A binding site made mostly of β-strands poses an awkward chemical problem. Oily side chains lie beside hydroxyls and charges, and a binder has to cover the former without stripping water from the latter and giving nothing back. The site considered here, on the exodeoxyribonuclease V alpha subunit from Pseudomonadota, was of this kind, and the binder was a nanobody.

Target sequence: MKTSSNLPHNTDHPQEKLQGSVERVTFHSESSGFCVLRVKVKGQRELITVIGSAASATAGEYIDCLGFWVNDRQHGQQFKTVSIKIVPPTTAKAV

Starting nanobody: EVQLVESGGGLVQAGGSLRLSCVASGITIESSLLAWYRQPPGNERDWVATIWESFIDYADSVKGRFTVSRDNAKNTLYLQMNSLEPEDTATYYCWDAFSDIWGQGTLVTVSS

The two are predicted to dock like this:
């Protein structure tokens, strides 16, 4: 990977995958793409806060993310993304 | 428990300035994603400004007139509103995105 980053977490930490449906778009800046999503993830009882960048963000969409988990003392478990891909779910296409 | 308390609203003439405060408890605003929203009378709540770490963004209607900032020592979010117009009349709310908690709001009335 060619990067000029001085932060090792992008290169030294294995990126993890997170897939789920967007339950709510908490915030989305259309100009920068910055977004905060609440995502329903199979096997998780609570919605997962996903932070990243996407050109569009819509509730009901299925997303495939690469990134890593962050445990914030006051906000709990969050998933900070390196990439977010919007993938149409089979059920949404059939509607 | 997270609480957000807005203050600083009031009646101001067009062209004037006003500074709103949002005092937080139960969170540390330094690591939070915080935003200002406003609800004009009889209308829906509109986004005004967002601050998170070094990221700051504004609605087009307030760019150049409003400035969001924070004082981490006082755990307080600010909205400096300059060159106020009657269209800025609204109840202003602060919001913490990560907890999804809103303040109770502070009313700003701009008269000509």
């Amino acid at each position: 990977m060619k990067t000029s980053s001085n932060l090792p977490h992008n290169t030294d930490h294995p990126q993890e995958k997170l897939q789920g449906s967007v339950e709510r778009v908490t915030f989305h800046s259309e100009s920068s793409g910055f977004c905060v999503l609440r995502v329903k993830v199979k096997g998780q009882r609570e919605l997962i806060t996903v932070i990243g960048s996407a050109a569009s963000a819509t509730a009901g969409e299925y997303i495939d993310c690469l990134g890593f988990w962050v445990n914030d003392r006051q906000h709990g478990q969050q998933f900070k993304t390196v990439s977010i891909k919007i993938v149409p779910p089979t059920t949404a296409k059939a509607v | 428990e997270v609480q957000l308390v807005e203050s600083g609203g009031g009646l101001v003439q067009a062209g004037g300035s006003l500074r709103l405060s949002c005092v937080a408890s139960g969170i540390t605003i330094e690591s939070s994603l915080l935003a200002w929203y406003r609800q004009p009378p009889g209308n829906e709540r509109d986004w005004v400004a967002t601050i998170w770490e070094s990221f700051i963004d504004y609605a087009d209607s307030v760019k150049g007139r409003f400035t969001v900032s924070r004082d981490n020592a006082k755990n307080t979010l600010y909205l400096q509103m300059n060159s106020l117009e009657p269209e800025d009349t609204a109840t202003y709310y602060c919001w913490d995105a990560f907890s999804d908690i809103w303040g109770q709001g502070t009313l700003v009335t701009v008269s000509s």

All structures and binding effects described here were computed, and none was measured. Residues are numbered sequentially along each chain, without an antibody numbering scheme. Each variant was built on the baseline, the best design up to that point, and compared with it. The first baseline was the starting nanobody, which could not be placed reliably on the target.

## Variant 1: W52Y/D57E

When W52Y/D57E was introduced into CDR2, the predicted complex was tighter. The nanobody now had a defined position. Its Y52 lay against target F34 and I51 and hydrogen-bonded to target K80, while its E57 hydrogen-bonded to target S29 and S31. Tyrosine suits a boundary between oily and polar surface, and glutamate reaches farther than aspartate, so either could have helped. Both were carried into the new baseline.

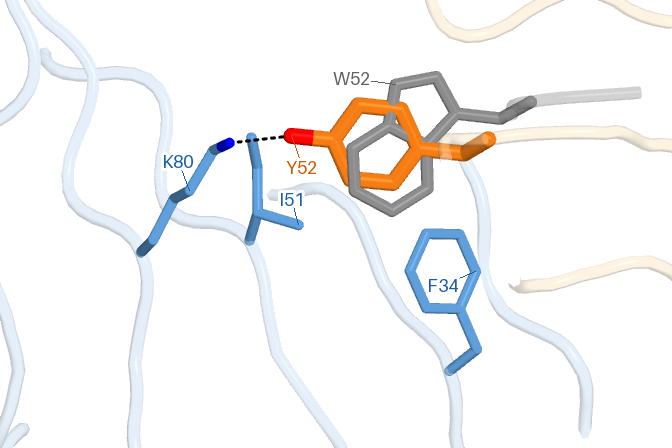
W52Y near target F34, I51 and K80, with the old side chain in gray, the new one in orange and target residues in blue. Only one of the repeated predictions is pictured each time, with dashes for its possible hydrogen bonds; the text counts only contacts that most of the models share.

## Variant 2: L33F

The replacement L33F was made in CDR1, and predicted binding was essentially unchanged. The leucine had rested on target F34 and V36, whereas the phenylalanine met target F27 and V36. Elsewhere, binder I27 gained contact with target H75, binder F55 with target S32, and the backbone of binder F98 with target R38. One hydrophobic fit seemed to have been traded for an equivalent one, and the baseline kept L33.

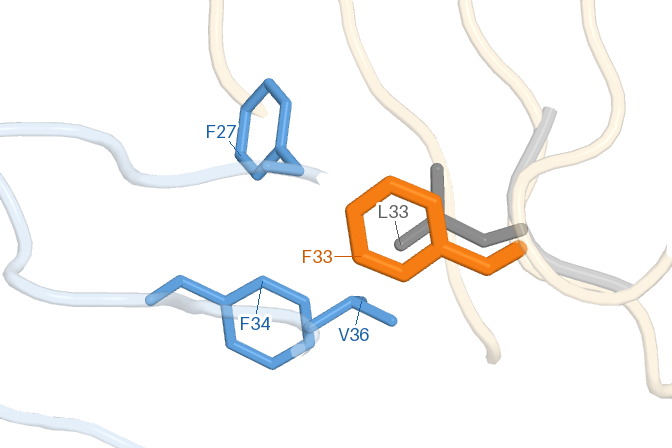
L33F beside target F27, F34 and V36.

## Variant 3: S99P

Predicted affinity with S99P was severely compromised. This CDR3 serine had only grazed target H75, yet with proline the nanobody lost its defined placement. So faint a contact could hardly explain the result. Proline restricts the backbone and removes an amide hydrogen, which may have distorted the loop. The replacement was discarded.

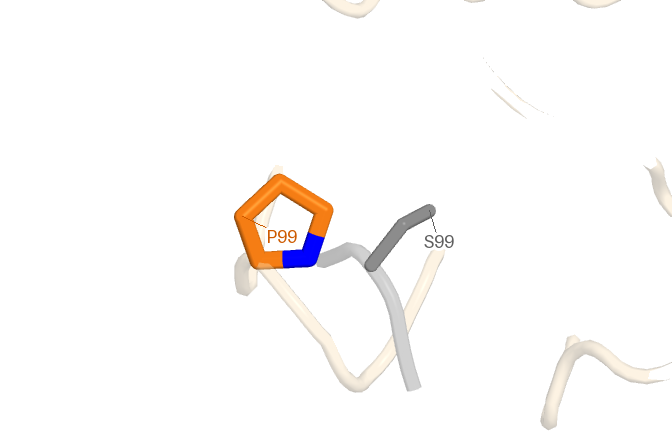
S99P, with no target residue near enough to be drawn.

## Variant 4: S99L

I would call S99L a predicted winner for binding the target. Where serine had hardly reached target H75, leucine settled against it, and the backbone of neighboring binder F98 gained a hydrogen bond to target R38. A histidine ring offers a flat face to an aliphatic side chain, and the longer reach probably helped seat CDR3. L99 joined the baseline.

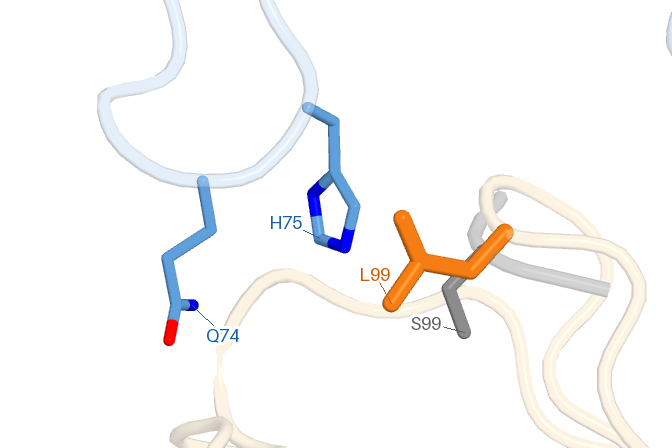
S99L beside target Q74 and H75.

## Variant 5: Y52W/E57D

With Y52W/E57D, which restored the original CDR2, the modelled complex was weaker. Binder W52 still covered target F34 and I51, but touched target K80 without the tyrosine's hydrogen bond. Binder E57 had been bonding to target S29, S31 and S32, and the shorter aspartate reached only S29. Both positions thus lost polar contacts, though their shares of the decline could not be separated. Y52 and E57 stayed.

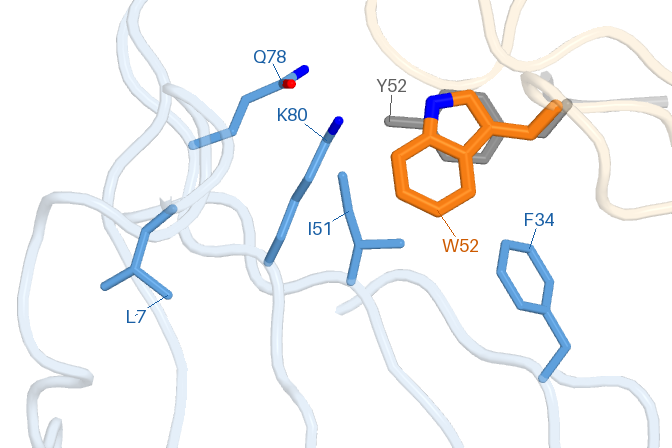
Y52W among target F34, I51, Q78 and K80.

## Variant 6: L33I/L99S

The binder received L33I/L99S, and the computed outcome was a decline. Isoleucine kept the contacts with target F34 and V36 and added I51, but S99 gave up target H75 and merely brushed target R38. Binder I27, S32 and F98 also lost contact with target Q74, H75 and V36, respectively. Given variant 4, losing L99 was a plausible cause, although I33 could have contributed. Neither replacement was kept.

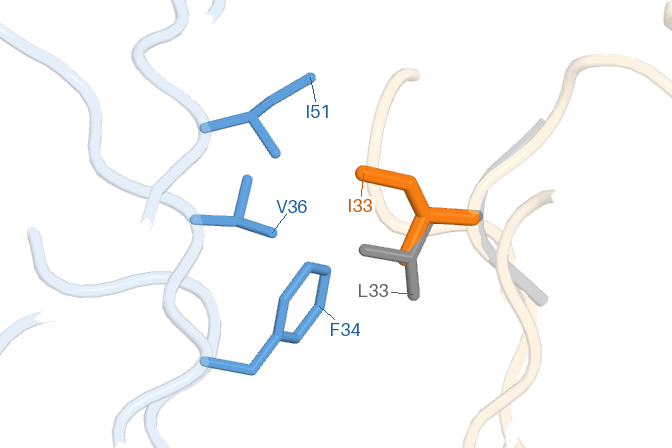
L33I beside target F34, V36 and I51.

## Variant 7: S31G/S32K

For S31G/S32K in CDR1, predicted affinity fell sharply. Binder S31 had hydrogen-bonded to target D72, and binder S32 to target H75. The glycine made no lasting contact, while the lysine formed a salt bridge with D72 and lay along H75. That looked attractive, but a salt bridge must repay the cost of dehydrating its charges and immobilizing a flexible chain. The baseline was unchanged.

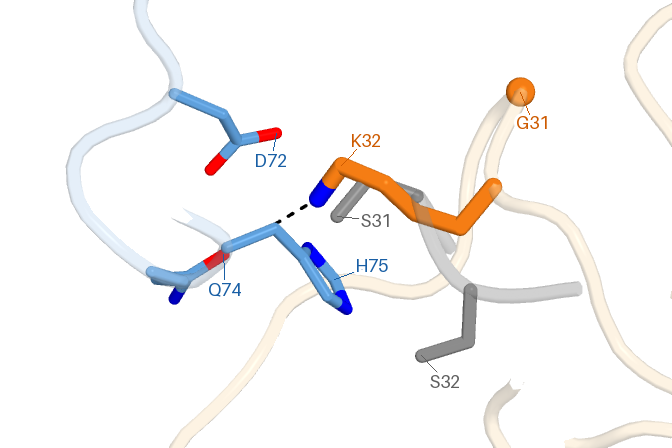
S31G and S32K near target D72, Q74 and H75.

## Variant 8: S31G

On its own, S31G was about neutral for predicted binding. The hydrogen bond to target D72 disappeared, and glycine only skimmed target H75, so that bond was apparently dispensable. This pointed to S32K as the likely source of harm in variant 7, perhaps because lysine was too large to replace a serine bonded to H75. The baseline retained S31.

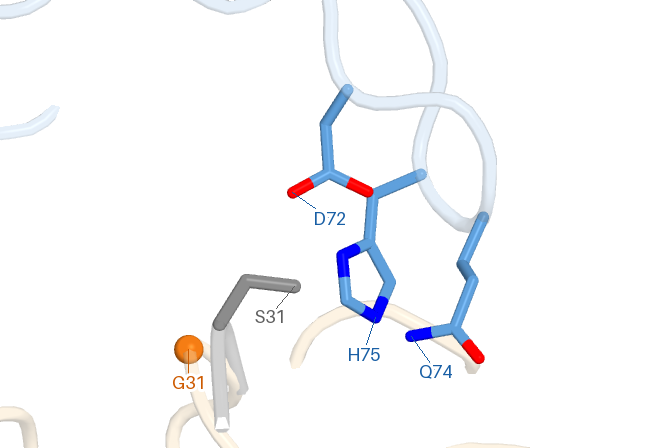
S31G near target D72, Q74 and H75.

## Variant 9: Y52E

When Y52E was introduced, the predicted complex was much weaker. No reliable binding arrangement remained. Glutamate might have seemed a natural partner for target K80, but the tyrosine had also covered target F34 and I51. Replacing its ring with a charge probably left that oily patch without a suitable partner, a problem tryptophan had not posed. Y52 was retained.

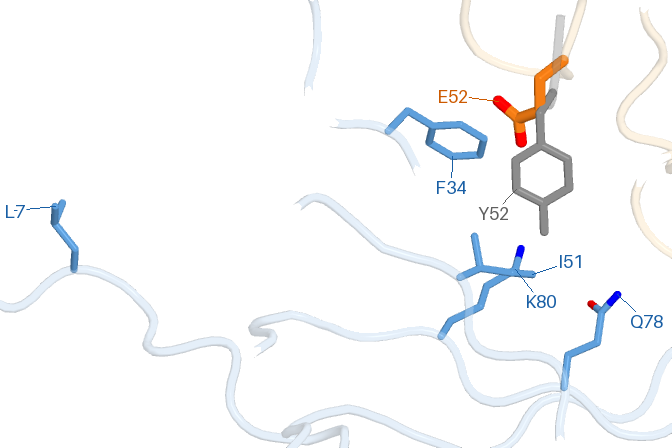
Y52E with target F34, I51, Q78 and K80.

## Variant 10: S31Y/F98W

The replacements S31Y/F98W brought a steep decline in computed binding. Binder F98 had nestled among target V36, T49, I51, H75 and Q78, with its backbone bonded to R38. Tryptophan lost Q78 and the backbone bond. Binder Y31 lost the serine's bond to target D72 and only brushed that area, while binder D100 gained a salt bridge with target R24. Either larger ring may have fitted poorly, and both were dropped.

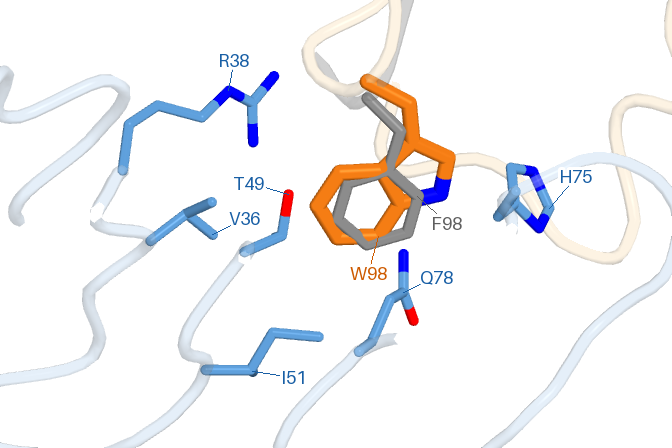
F98W among target V36, R38, T49, I51, H75 and Q78.

## Variant 11: F55H/E57Q

Predicted affinity for F55H/E57Q in CDR2 was badly compromised. Binder H55 kept the phenylalanine's contact with target F34 and added target F27. Binder Q57 abandoned target S29, S31 and S32, instead touching F27 and bonding to the backbone of target H28. A neutral amide may have held the serine hydroxyls less well than a carboxylate, but the more polar ring at 55 could also have mattered. The baseline stood.

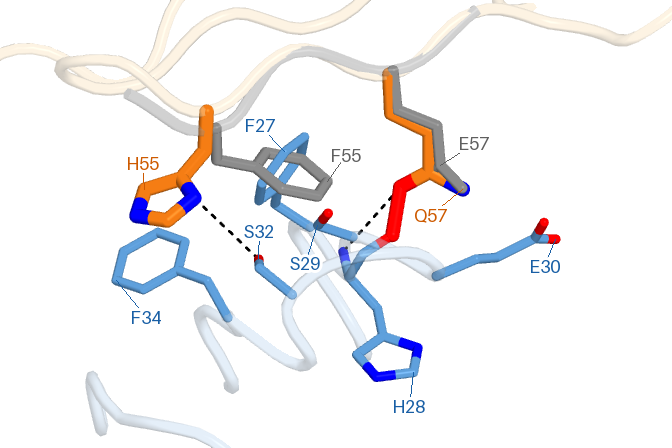
F55H and E57Q near target F27, H28, S29, S32 and F34, with the old binder laid onto the new pose.

## Variant 12: A97T/F98Q

I would call A97T/F98Q in CDR3 a clear loser, with far weaker predicted binding. The nanobody could no longer be positioned with confidence. Binder A97 had made only glancing contact with target T26 and R38, whereas F98 had filled the hollow around target V36 and I51. Losing that ring was the more obvious suspect, though a branched threonine might also have crowded the interface. Neither was adopted.

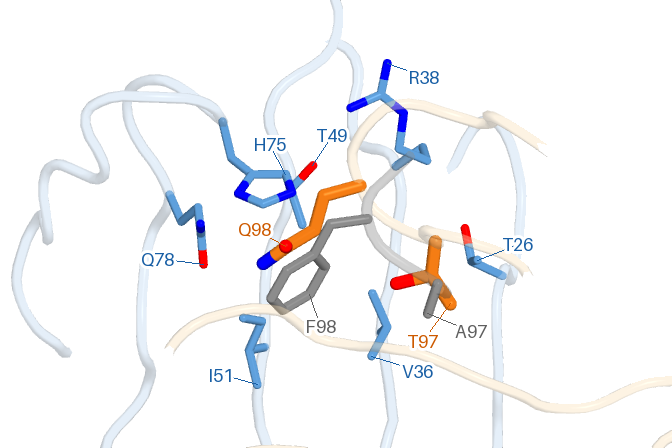
A97T and F98Q with target T26, V36, R38, T49, I51, H75 and Q78.

## Variant 13: T50N/L99D

With T50N/L99D, the modelled complex was about as tight as before. In CDR2, N50 touched target F27 as threonine had. Binder D99 exchanged leucine's nonpolar contact for hydrogen bonds to target Q74 and H75. Binder L33 gained target F27, while binder S32 lost its bond to H75 and binder F98 lost target T49. Position 99 could apparently engage H75 through either kind of chemistry, unless N50 masked a cost. The baseline kept T50 and L99.

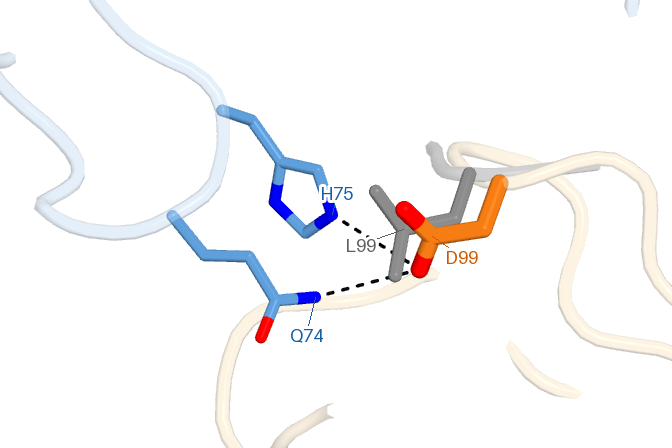
L99D beside target Q74 and H75.

## Variant 14: F55G/F98D

The binder was given F55G/F98D, and the predicted result was a large decline. Again no dependable placement emerged. Glycine removed the ring that had rested on target F34, and aspartate put a charge where binder F98 had met target V36 and I51. Either loss of hydrophobic contact might have been enough, and both phenylalanines were retained.

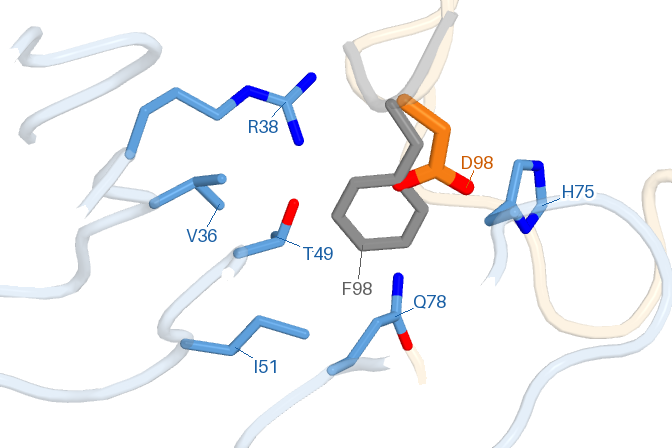
F98D near target V36, R38, T49, I51, H75 and Q78, with the variant laid onto the earlier design's pose.

## Variant 15: S32N/L99S

Predicted affinity for S32N/L99S was greatly reduced. Binder S32 and L99 had both engaged target H75, and their replacements scarcely reached it. Hydrogen bonds from the binder's T28 backbone to target Q74 and from its S31 to target D72 vanished too, although binder D100 gained a salt bridge with target R24. The hold on this whole stretch of the target seemed to have loosened, and the pair was rejected.

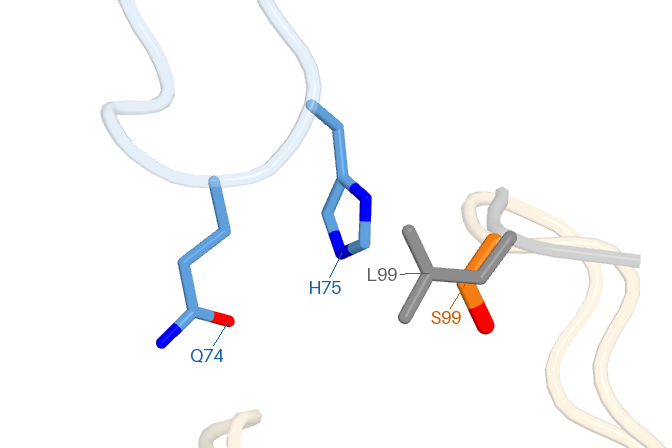
L99S beside target Q74 and H75.

## Variant 16: F55W

I would call F55W neutral for predicted binding. Tryptophan leaned on target F34 just as phenylalanine had, and found no further partner. This CDR2 position evidently had room for a larger aromatic ring but gained nothing from it, so F55 remained.

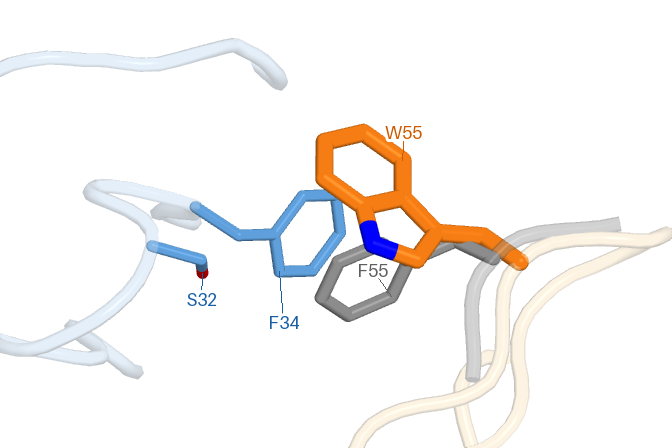
F55W beside target S32 and F34.

## Variant 17: L33F/D100E

When L33F/D100E was introduced, the predicted complex was tighter. Binder F33 kept leucine's contacts with target F34 and V36 and added target F27. In CDR3, D100 had lacked a stable partner, whereas E100 formed salt bridges with target R24 and R38 and rested against target T26. The extra methylene presumably brought the charge within reach of both arginines. L33F alone had been neutral, which suggested a role for E100, but that test used an earlier baseline and D100E was never tried alone. Both were carried forward.

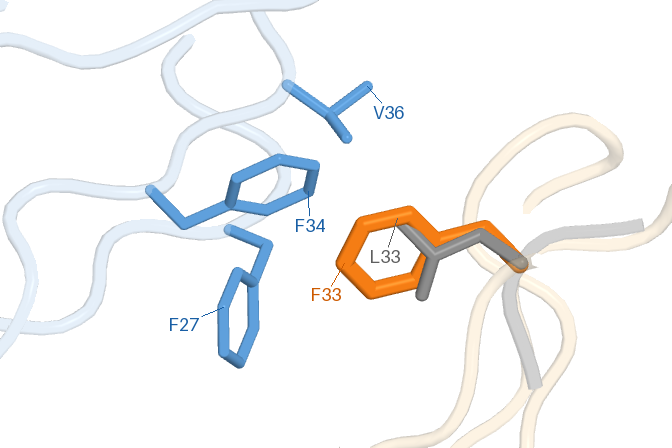
L33F against target F27, F34 and V36.

## Variant 18: A97Q/F98S

The replacements A97Q/F98S produced a severe decline in computed binding. The nanobody had no trustworthy placement, despite carrying F33 and E100. Serine was too small and polar to reproduce the fit of binder F98 among target V36, T49, I51, H75 and Q78, and glutamine added bulk where alanine had just grazed target T26. Either could have been responsible, and the baseline was left as it was.

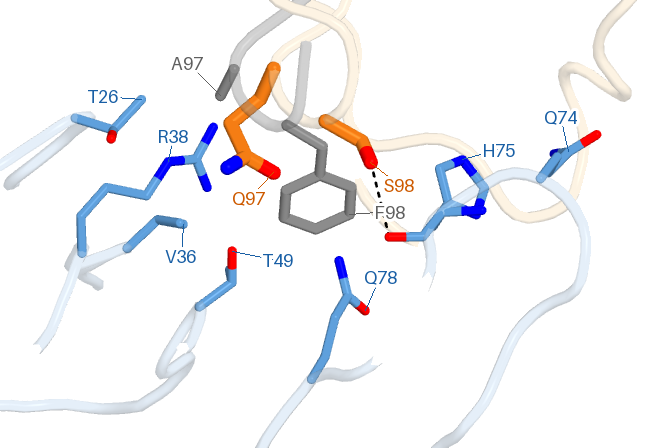
A97Q and F98S with target T26, V36, R38, T49, H75 and Q78.

## Variant 19: I27G

Predicted affinity with I27G in CDR1 was greatly improved. The isoleucine had lain against target Q74, which glycine hardly touched. The gains appeared in CDR3, where binder W95 left target F27 and hydrogen-bonded to the backbone of target T26, while binder A97 settled against T26 and bonded to it through its own backbone. The local contacts did not explain this. Removing bulk or freeing the CDR1 backbone may have let the nanobody sit more snugly. G27 entered the baseline.

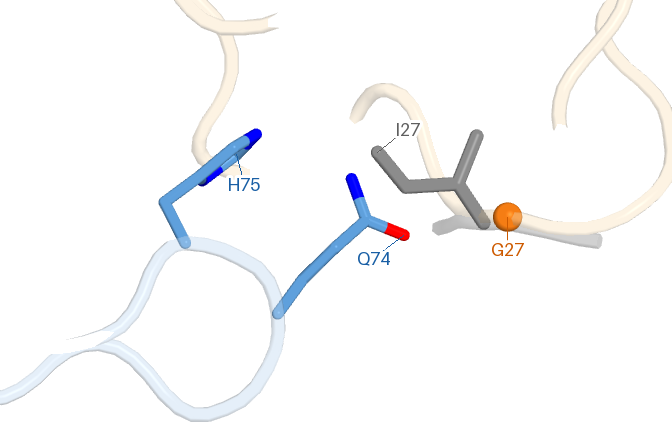
I27G near target Q74 and H75.

## The final design

The best design carried I27G/L33F/W52Y/D57E/S99L/D100E. It was predicted to bind far better than the starting nanobody, and its interface was modelled with confidence.

Final nanobody: EVQLVESGGGLVQAGGSLRLSCVASGGTIESSFLAWYRQPPGNERDWVATIYESFIEYADSVKGRFTVSRDNAKNTLYLQMNSLEPEDTATYYCWDAFLEIWGQGTLVTVSS

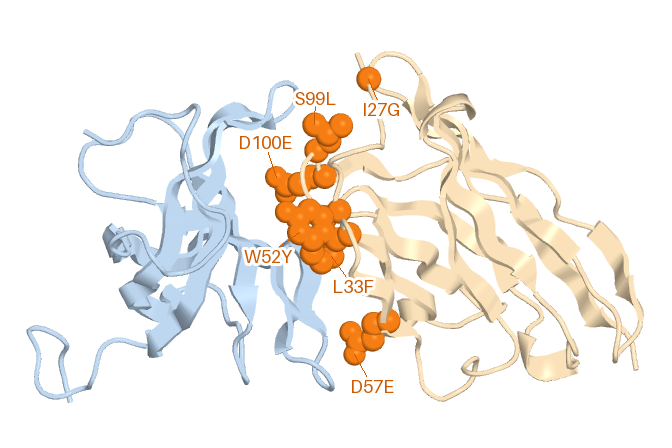
The final complex, with the target in pale blue, the binder in pale orange and the side chains that differ from the start as orange spheres.

## What this target wants from a binder

The predictions favored hydrophobic cover at the center of the site. Binder F98 filled the hollow formed by target V36, T49, I51, H75 and Q78, and every variant that replaced it fared much worse, though each carried a second replacement. Position 52 favored a ring over target I51, with tyrosine also bonding to target K80 alongside a salt bridge from binder E53. Phenylalanine or tryptophan served at 55 against target F34, and leucine or phenylalanine at 33 over target V36. Binder W47, in the framework, and T50 helped cover target F27.

Around the rim, the favored designs had side chains long enough to reach their partners: glutamate at 57 for target S29, S31 and S32, glutamate at 100 for target R24 and R38, and leucine, or possibly aspartate, at 99 for target H75. Elsewhere they had small residues, with glycine at 27, serine at 32 beside target H75, and alanine at 97, which joined W95 in holding target T26. Position 31 tolerated glycine.

The predictions argued against proline at 99 and glutamate at 52 and, less directly, against larger residues at 32 and polar ones at 98. A new salt bridge was no guarantee of a gain, since several variants acquired one and were still predicted to bind much worse.